# A nanobody interface with a DUF3088 protein

An aspartate on a helix stood out in the binding site of this target, a DUF3088 domain-containing protein from Pseudomonadota, because a nanobody (VHH) met it with both a salt bridge and a hydrogen bond. All structures and outcomes described here were predicted by computation, and none was tested in an experiment.

Target sequence, possibly one domain of the protein: MNTPKHPILYLLTTNFSDPEAGPGVYYCPYCIRIEGLLSAFHILRETLKIEYVDFAKPRGTLPDLTGEQNQSCPQLVFPDGDDEISAQWSVSGVGKVRAINNTRHIEAYISNRYGLPLRHP

Starting nanobody: DVQLQASGGGSVQAGGSLRLSCVASQNLDDYWPVGWYRQVPGSQRERVALIIYESILYAGSVEGRFTISRDNAKNSIYLQMNNLKPEDSAVYYCRAYRGRNYWGQGTQVTVSS

Backbone model:
């Protein structure tokens, strides 16, 4: 079996509304951290499929892969199952799909998988 | 907007085969996922098979019996359905996603005992 193809990185679009948070537009502080990595390390856009989704559920194609109960963003999705690094953090999705839905674990995965600097403690 | 036309449905006895086709009005290279859903009256549409880039995801109930494929030159998505069972009877819809869902009109599959 070949290694998994490109993982899919789900991020919320910037400038979204959330009626429960009140009037105005918001950004997701967790997604913005990952956007920072994409800006700092351009190789990531060549190795990750980046999918931007709206705040309101269903969030684009995310429930197709991780189910209705796991639509948090940022989320890193492995449609063909885990690689040797992702298995330590991933949770089950639909069928064989695996996903990392914790921002710090996504950061750790990216640093280890692609040989990038580690998150400063 | 893309238009999707599904065809190939029909009536078949259990154990038989059918091949569904979905022809798109334009190239599907930038659409994902693409694939097939089915629906019986009174139920929600359920996923049958999806193509996600080079990966394929099947519903457990059809894995091993159904095969999804695509032909980009013909803007087409196919579902080969083998060893059909009465519980496979449904209206089958093709789907393509790019920013929003695009659905075909559906094609009826009826499997008799």

Numbering runs sequentially along each chain rather than by an antibody scheme, and every substitution is in the binder.

That aspartate was target Asp64, paired with binder Arg95 in CDR3 and Tyr37 in the framework. Nearby, binder Pro33 and Tyr97 rested on target Thr61. CDR2 stretched across target Lys5, Ile8, Lys49, Leu65, Asp80 and the region from Val94 to Val97. Each step altered the running best, initially the starting nanobody, and was compared with it.

## CDR2 and CDR1

When p.Ser55Tyr was introduced into CDR2, the predicted complex was weaker. The serine had formed a hydrogen bond to target Asp80, whereas the tyrosine variant could not be placed reliably. Tyrosine also has a hydroxyl, but at the end of a bulky ring, probably too far out to serve the same partner. Ser55 stayed.

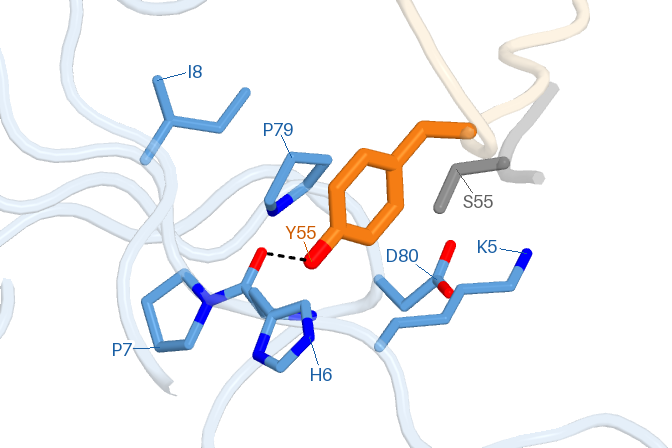
The p.Ser55Tyr substitution near target Pro79 and Asp80, with the old side chain gray, the new one orange and target residues blue. Here and below, any dashes link polar atoms that lie close in one sampled model; some don't hold up in repeat predictions, and the text doesn't count them.

Carrying p.Ile56Tyr and p.Leu57Ile in CDR2, the nanobody was predicted to bind more weakly than the running best. Ile56 had made a backbone hydrogen bond to target Lys96, and Leu57 had lain against target Val94 and Val97. The variant's position was uncertain. Either the larger ring or the altered branching may have spoiled the fit, and neither was kept.

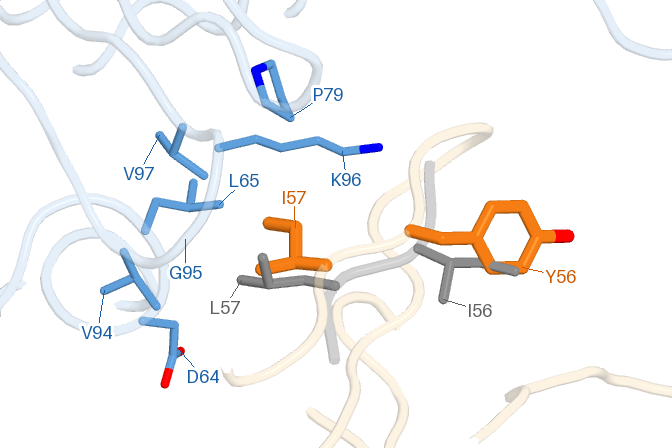
The p.Ile56Tyr and p.Leu57Ile substitutions near target Val94, Lys96 and Val97.

Putting p.Val34Ile into CDR1 and p.Glu54Leu into CDR2 raised predicted affinity. Position 34 made no lasting contact in either form, while position 54 moved from target Lys5 to His6. Binder Ile52 gained packing on target Ile8 and Thr61, and binder Arg95 gained a hydrogen bond to the target Gly60 backbone. Binder Trp32 lost target Glu51, and binder Ile56 lost its backbone bond. These scattered changes suggested a small resettling that could not be assigned to either substitution. Both were carried forward.

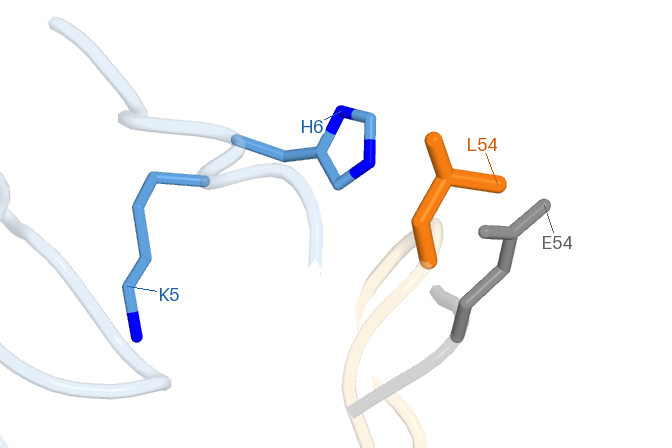
The p.Glu54Leu substitution beside target Lys5 and His6.

As a result of p.Tyr31Asp in CDR1, predicted affinity was gained. The tyrosine had only grazed target Lys49, but the aspartate formed a salt bridge with it. Offering the lysine an opposite charge was the likely benefit, and Asp31 joined the running best.

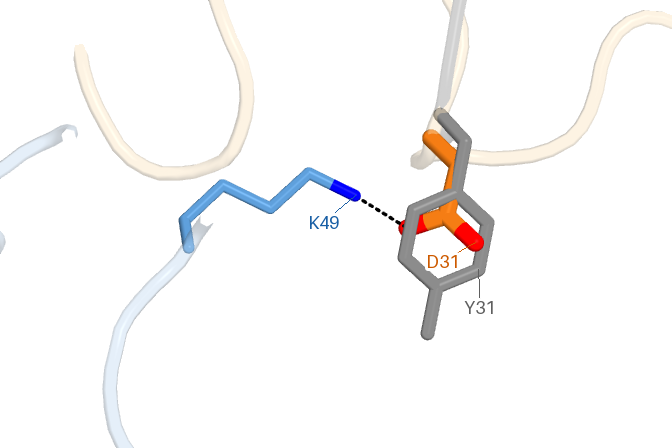
The p.Tyr31Asp substitution beside target Lys49.

When p.Leu54Lys and p.Ser55Glu were introduced, the modelled complex was far weaker and had no dependable arrangement. Leu54 had touched target His6, while Ser55 had rested on target Pro79 and bonded to Asp80. The substitutions would put a positive charge near target Lys5 and a negative one near Asp80, so repulsion was plausible at either position. The pair was discarded.

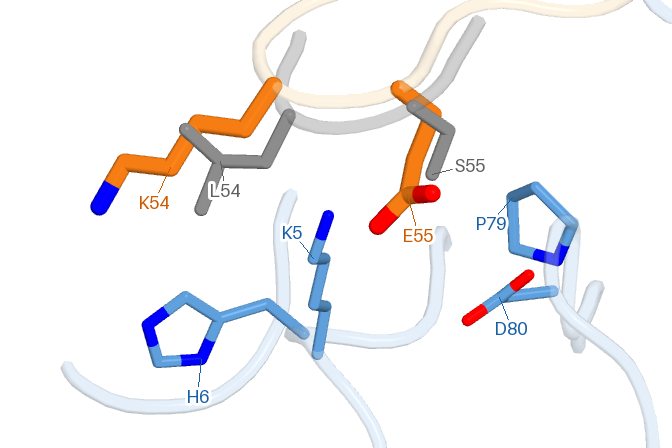
The p.Leu54Lys and p.Ser55Glu substitutions near target Lys5, His6, Pro79 and Asp80.

Carrying p.Trp32Phe and p.Leu54Asp, the nanobody was probably a weaker binder than the running best. Neither ring at CDR1 position 32 held a steady contact. Asp54 exchanged the leucine's contact with target His6 for packing and a backbone hydrogen bond at target Lys5. These contacts did not explain the decline, and the running best was unchanged.

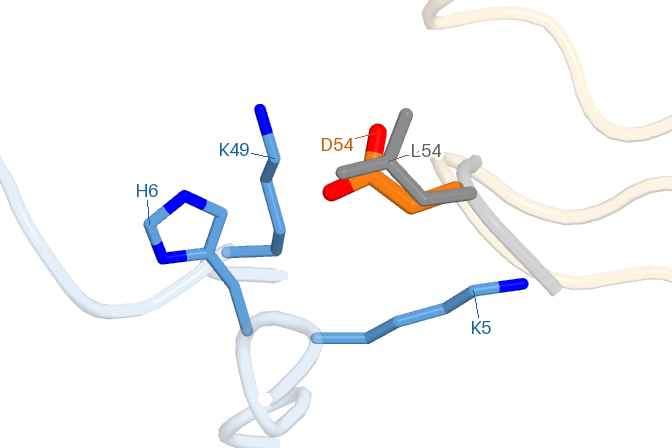
The p.Leu54Asp substitution near target Lys5, His6 and Lys49.

With p.Asp31Tyr and p.Leu57Gln in the binder, predicted affinity fell sharply, and no trustworthy complex emerged. The first removed the charge that paired with target Lys49, and the second put a polar amide where leucine had met target Val97. Because an earlier design with Tyr31 had still docked, the glutamine probably added damage of its own. Both were dropped.

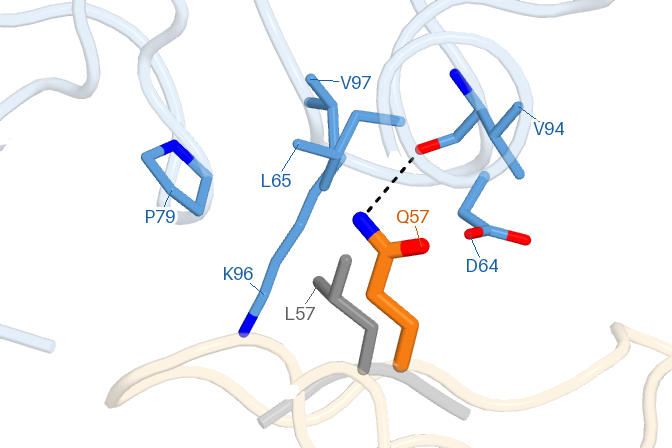
The p.Leu57Gln substitution near target Leu65, Val94 and Val97.

As a result of p.Ile52Val and p.Ile56Ser in CDR2, some predicted affinity was lost. Valine still touched target Ile8 and Thr61 but no longer reached Leu65, and serine gave up the faint contact with target Lys96. Binder Tyr53 also lost its packing on target Ile8 and its hydrogen bond to Glu51, while binder Leu57 left target Val97. The smaller side chains seemed to loosen the whole loop, and both isoleucines stayed.

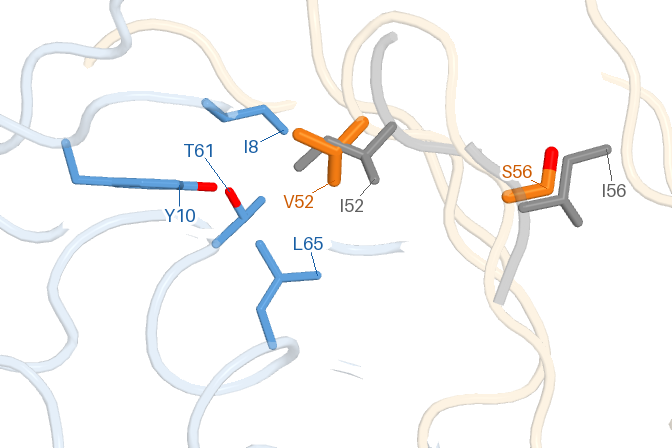
The p.Ile52Val and p.Ile56Ser substitutions near target Ile8, Tyr10, Thr61 and Leu65.

## CDR3 and the centre of CDR2

When p.Trp32Phe, p.Pro33Ser, p.Leu54Asp and p.Asn101Tyr were introduced together, the predicted complex was tighter. In CDR3, Asn101 had made no lasting contact, but tyrosine lay against target Pro58 and Gly60 and hydrogen-bonded to their backbone. Binder Arg95 gave up its own bond to that glycine. Phe32 stayed clear of the target, Ser33 only brushed target Thr61 where proline had packed, and Asp54 moved from target His6 to Lys5.

The substitutions at 32 and 54 had lowered predicted affinity on their own, so the benefit presumably involved Ser33, Tyr101 or both. The new contacts pointed to the tyrosine, although it was not isolated. All four were carried forward.

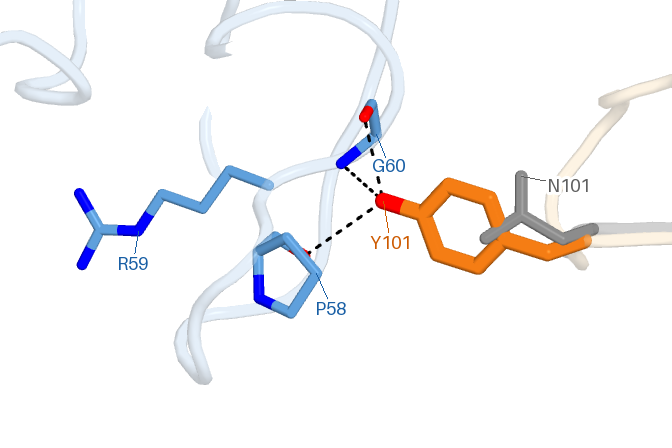
The p.Asn101Tyr substitution beside target Pro58, Arg59 and Gly60.

Carrying p.Tyr53Leu and p.Ser55Gly in CDR2, the nanobody was predicted to bind far more weakly and could not be positioned with confidence. Tyr53 had covered target Ile8, Lys49 and Glu51 and hydrogen-bonded to the glutamate. Ser55 had engaged target Pro79 and Asp80. Neither replacement has a hydroxyl, and glycine may also have made the loop more mobile. The pair was rejected.

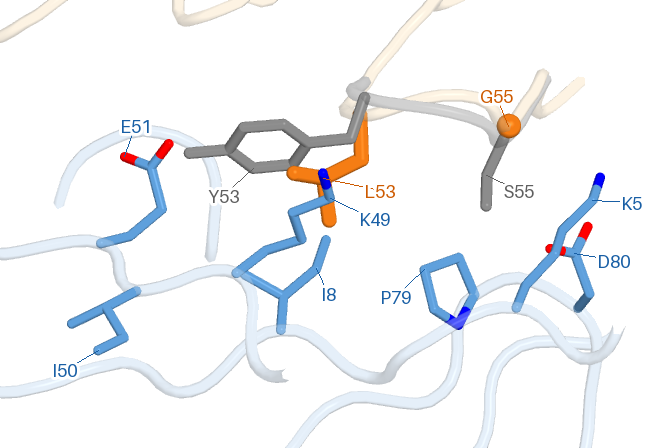
The p.Tyr53Leu and p.Ser55Gly substitutions, laid onto the earlier design's pose, near target Ile8, Lys49, Glu51 and Asp80.

Putting p.Arg95Glu and p.Tyr101Leu into CDR3 cut predicted affinity steeply and left the binding geometry unresolved. Glutamate would face target Asp64 with a like charge where arginine had formed a salt bridge. Leucine could not reproduce the tyrosine's hydrogen bonding to the backbone of target Pro58 and Gly60. Either could have been costly, and neither was retained.

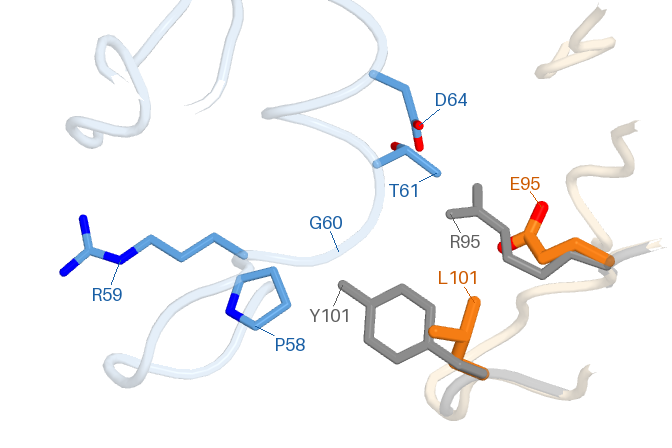
The p.Arg95Glu and p.Tyr101Leu substitutions, laid onto the earlier design's pose, near target Pro58, Gly60 and Asp64.

As a result of p.Tyr97Ile alone, a great deal of predicted affinity was lost. This CDR3 tyrosine had lain over target Gly60 and Thr61, which isoleucine scarcely reached. Glycine leaves its backbone exposed, and a broad, flat ring probably covers such a surface better than a short, branched chain. Tyr97 stayed.

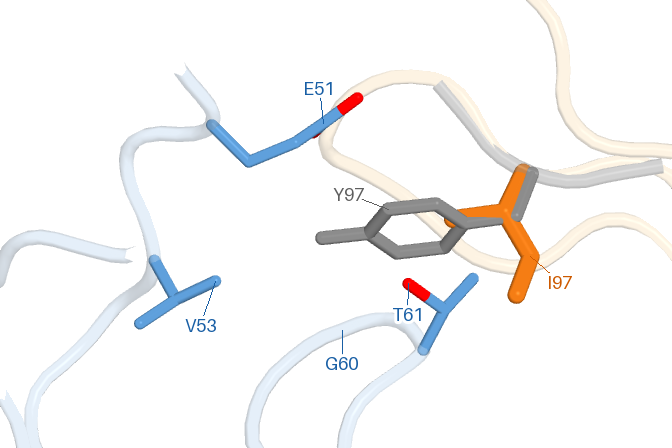
The p.Tyr97Ile substitution near target Glu51, Val53, Gly60 and Thr61.

When p.Ile52Ser and p.Tyr53Arg were introduced into CDR2, the modelled complex was much weaker, with no credible placement. Ile52 had bridged target Ile8, Thr61 and Leu65, a largely nonpolar patch that serine seemed too small and polar to fill. Arginine might have paired with target Glu51, but it replaced a ring with a positive charge near target Lys49. Both were discarded.

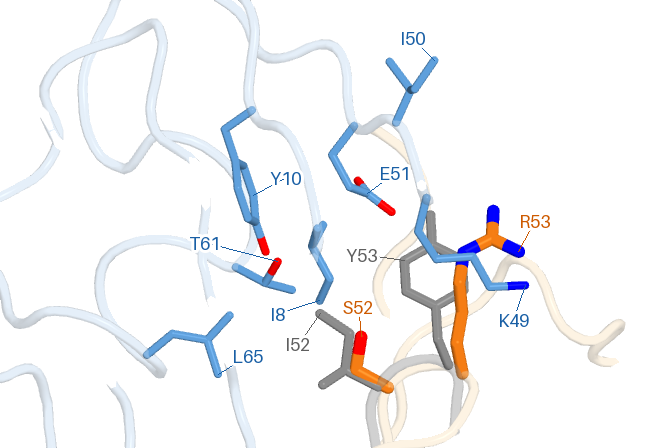
The p.Ile52Ser and p.Tyr53Arg substitutions, laid onto the earlier design's pose, near target Ile8, Lys49, Glu51 and Leu65.

Carrying p.Ile52Tyr, p.Tyr53Thr, p.Asp54Trp and p.Ser55Asn, the nanobody was expected to bind far more weakly than the running best. The original residues had spanned the target from Lys5 and Ile8 to Leu65 and Asp80, and the variant found no reliable fit. Adding bulk at 52, 54 and 55 while removing it at 53 probably changed the loop's shape too much. No single cause could be separated, and the set was dropped.

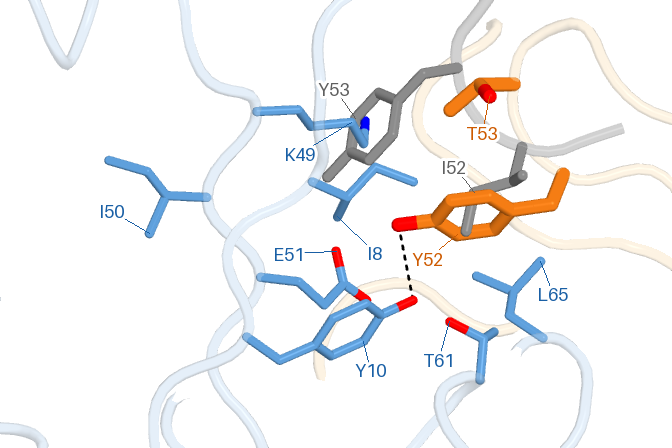
The p.Ile52Tyr and p.Tyr53Thr substitutions near target Ile8, Lys49, Glu51, Thr61 and Leu65.

With p.Phe32Trp and p.Tyr101Asn put into the binder, predicted affinity fell. Position 32 again lacked steady contacts, and asparagine lost the tyrosine's hold on target Pro58 and Gly60. Binder Arg95 regained its bond to the Gly60 backbone, evidently without making up the difference. This supported a role for Tyr101, which stayed along with Phe32.

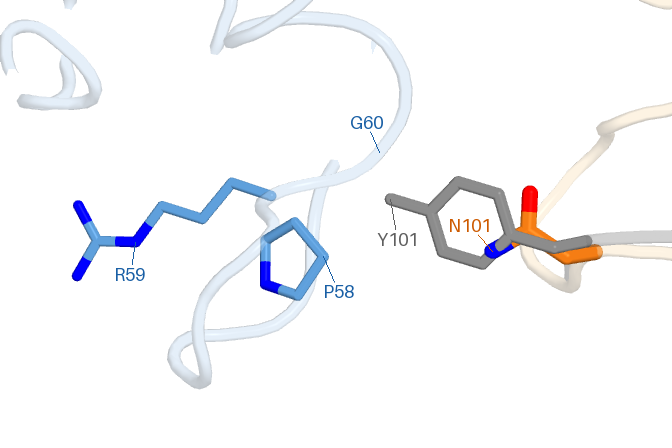
The p.Tyr101Asn substitution beside target Pro58, Arg59 and Gly60.

## The rim and the helical patch

As a result of p.Asp29Gly and p.Asp30Glu in CDR1, predicted affinity was gained. Neither position held a contact before or after, but binder Asp54 acquired a salt bridge with target Lys49. The effect was presumably indirect, perhaps through altered flexibility or charge placement in CDR1. Both substitutions entered the running best.

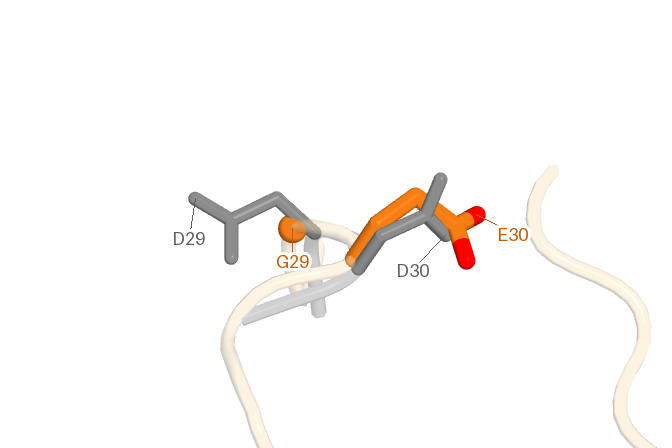
The p.Asp29Gly and p.Asp30Glu substitutions, with no target residue close enough to be drawn.

When p.Gly99Arg was introduced into CDR3, the predicted complex was about as tight as before. Neither residue engaged the target steadily, so the long, charged side chain probably remained in solvent. The running best kept Gly99.

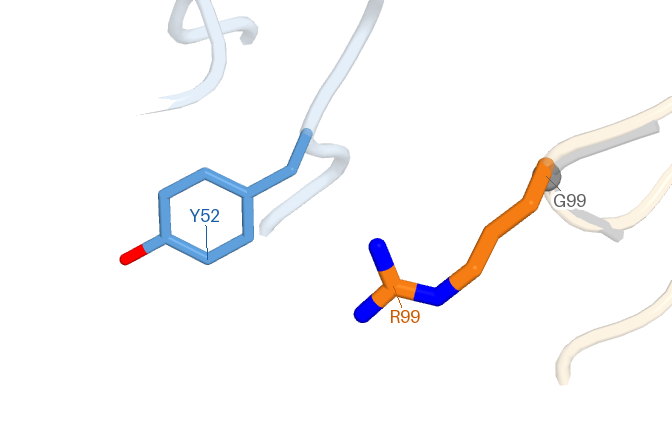
The p.Gly99Arg substitution near target Tyr52.

Carrying p.Ser55Thr and p.Tyr97Ser, the nanobody was probably a far weaker binder than the running best. Threonine preserved the contacts with target Pro79 and Asp80, but Ser97 hardly met target Gly60 and Thr61. The nanobody shifted, and binder Leu50 took up packing on target Asp64 as binder Tyr37 lost it. Binder Ile52 left target Ile8, and the Asp54 salt bridge broke. Given the isoleucine result at 97, losing that ring was the likelier cause. Neither substitution was kept.

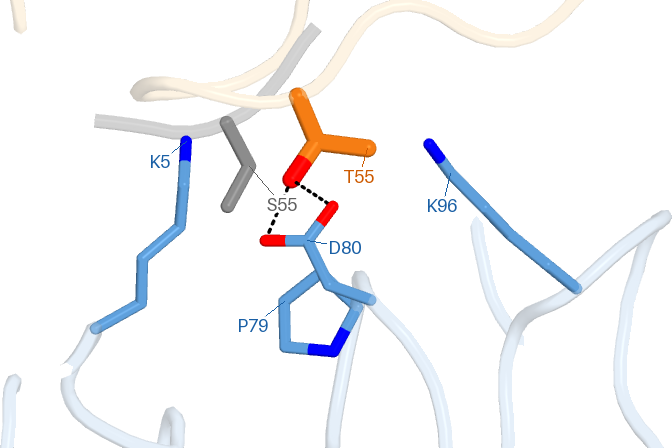
The p.Ser55Thr substitution near target Lys5, Pro79, Asp80 and Lys96.

Putting p.Leu50Tyr into CDR2 and p.Tyr101Trp into CDR3 lowered predicted affinity greatly. Tyr50 pressed on target Asp64 and Leu65, which leucine had only skimmed. Binder Arg47 also reached Asp64, while binder Ile52 lost target Thr61. Trp101 lay on target Gly60 and Thr61, without the tyrosine's Pro58 contact or backbone hydrogen bonding. The added bulk apparently displaced more useful interactions, and the pair was rejected.

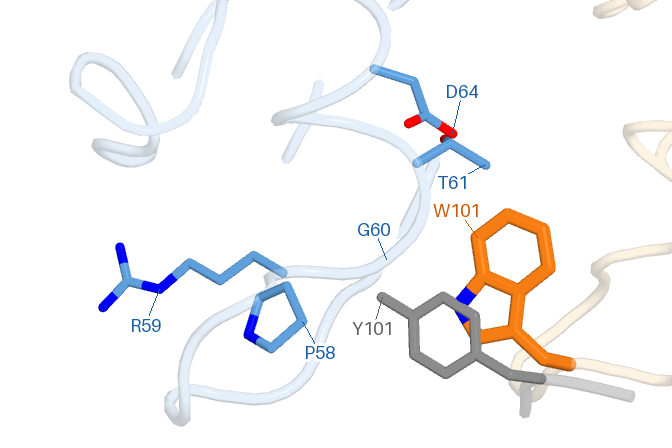
The p.Tyr101Trp substitution near target Pro58, Gly60, Thr61 and Asp64.

## The whole interface

The best design overall was the one reached with p.Asp29Gly and p.Asp30Glu. Relative to the start, it also carried p.Tyr31Asp, p.Trp32Phe, p.Pro33Ser, p.Val34Ile, p.Glu54Asp and p.Asn101Tyr. It was predicted to bind far better than the starting nanobody, and its interface was modelled with confidence.

Final nanobody: DVQLQASGGGSVQAGGSLRLSCVASQNLGEDFSIGWYRQVPGSQRERVALIIYDSILYAGSVEGRFTISRDNAKNSIYLQMNNLKPEDSAVYYCRAYRGRYYWGQGTQVTVSS

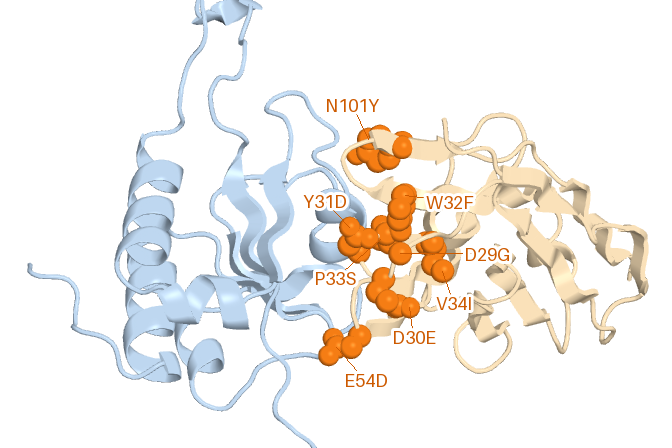
The final complex, with the target pale blue, the binder pale orange and side chains that differ from the start shown as orange spheres.

Around the target's helical patch, the predictions favored binder Arg95 and Tyr37 as charged and hydrogen-bonding partners for Asp64. They favored a broad ring at binder position 97 over target Gly60 and Thr61, and a tyrosine at 101, whose ring and hydroxyl suited the target backbone at Pro58 and Gly60.

In CDR2, they favored nonpolar Ile52 against target Ile8, Thr61 and Leu65, and Leu57 against target Leu65 and Val97. Binder Tyr53 supplied both a ring and a hydrogen bond near target Glu51, and binder Ser55 supplied a small hydroxyl for target Asp80. An acidic partner for target Lys49 also appeared useful, first at binder position 31 and in the final interface at 54, although the merit of Asp54 depended on the substitutions around it.

The predictions argued against removing the ring at binder position 97 or placing one at 55. With less certainty, because the substitutions came in groups, they also argued against shrinking 52 or 53, making 57 polar, enlarging 50 and 101 together, and setting like charges against target Lys5, Asp64 or Asp80.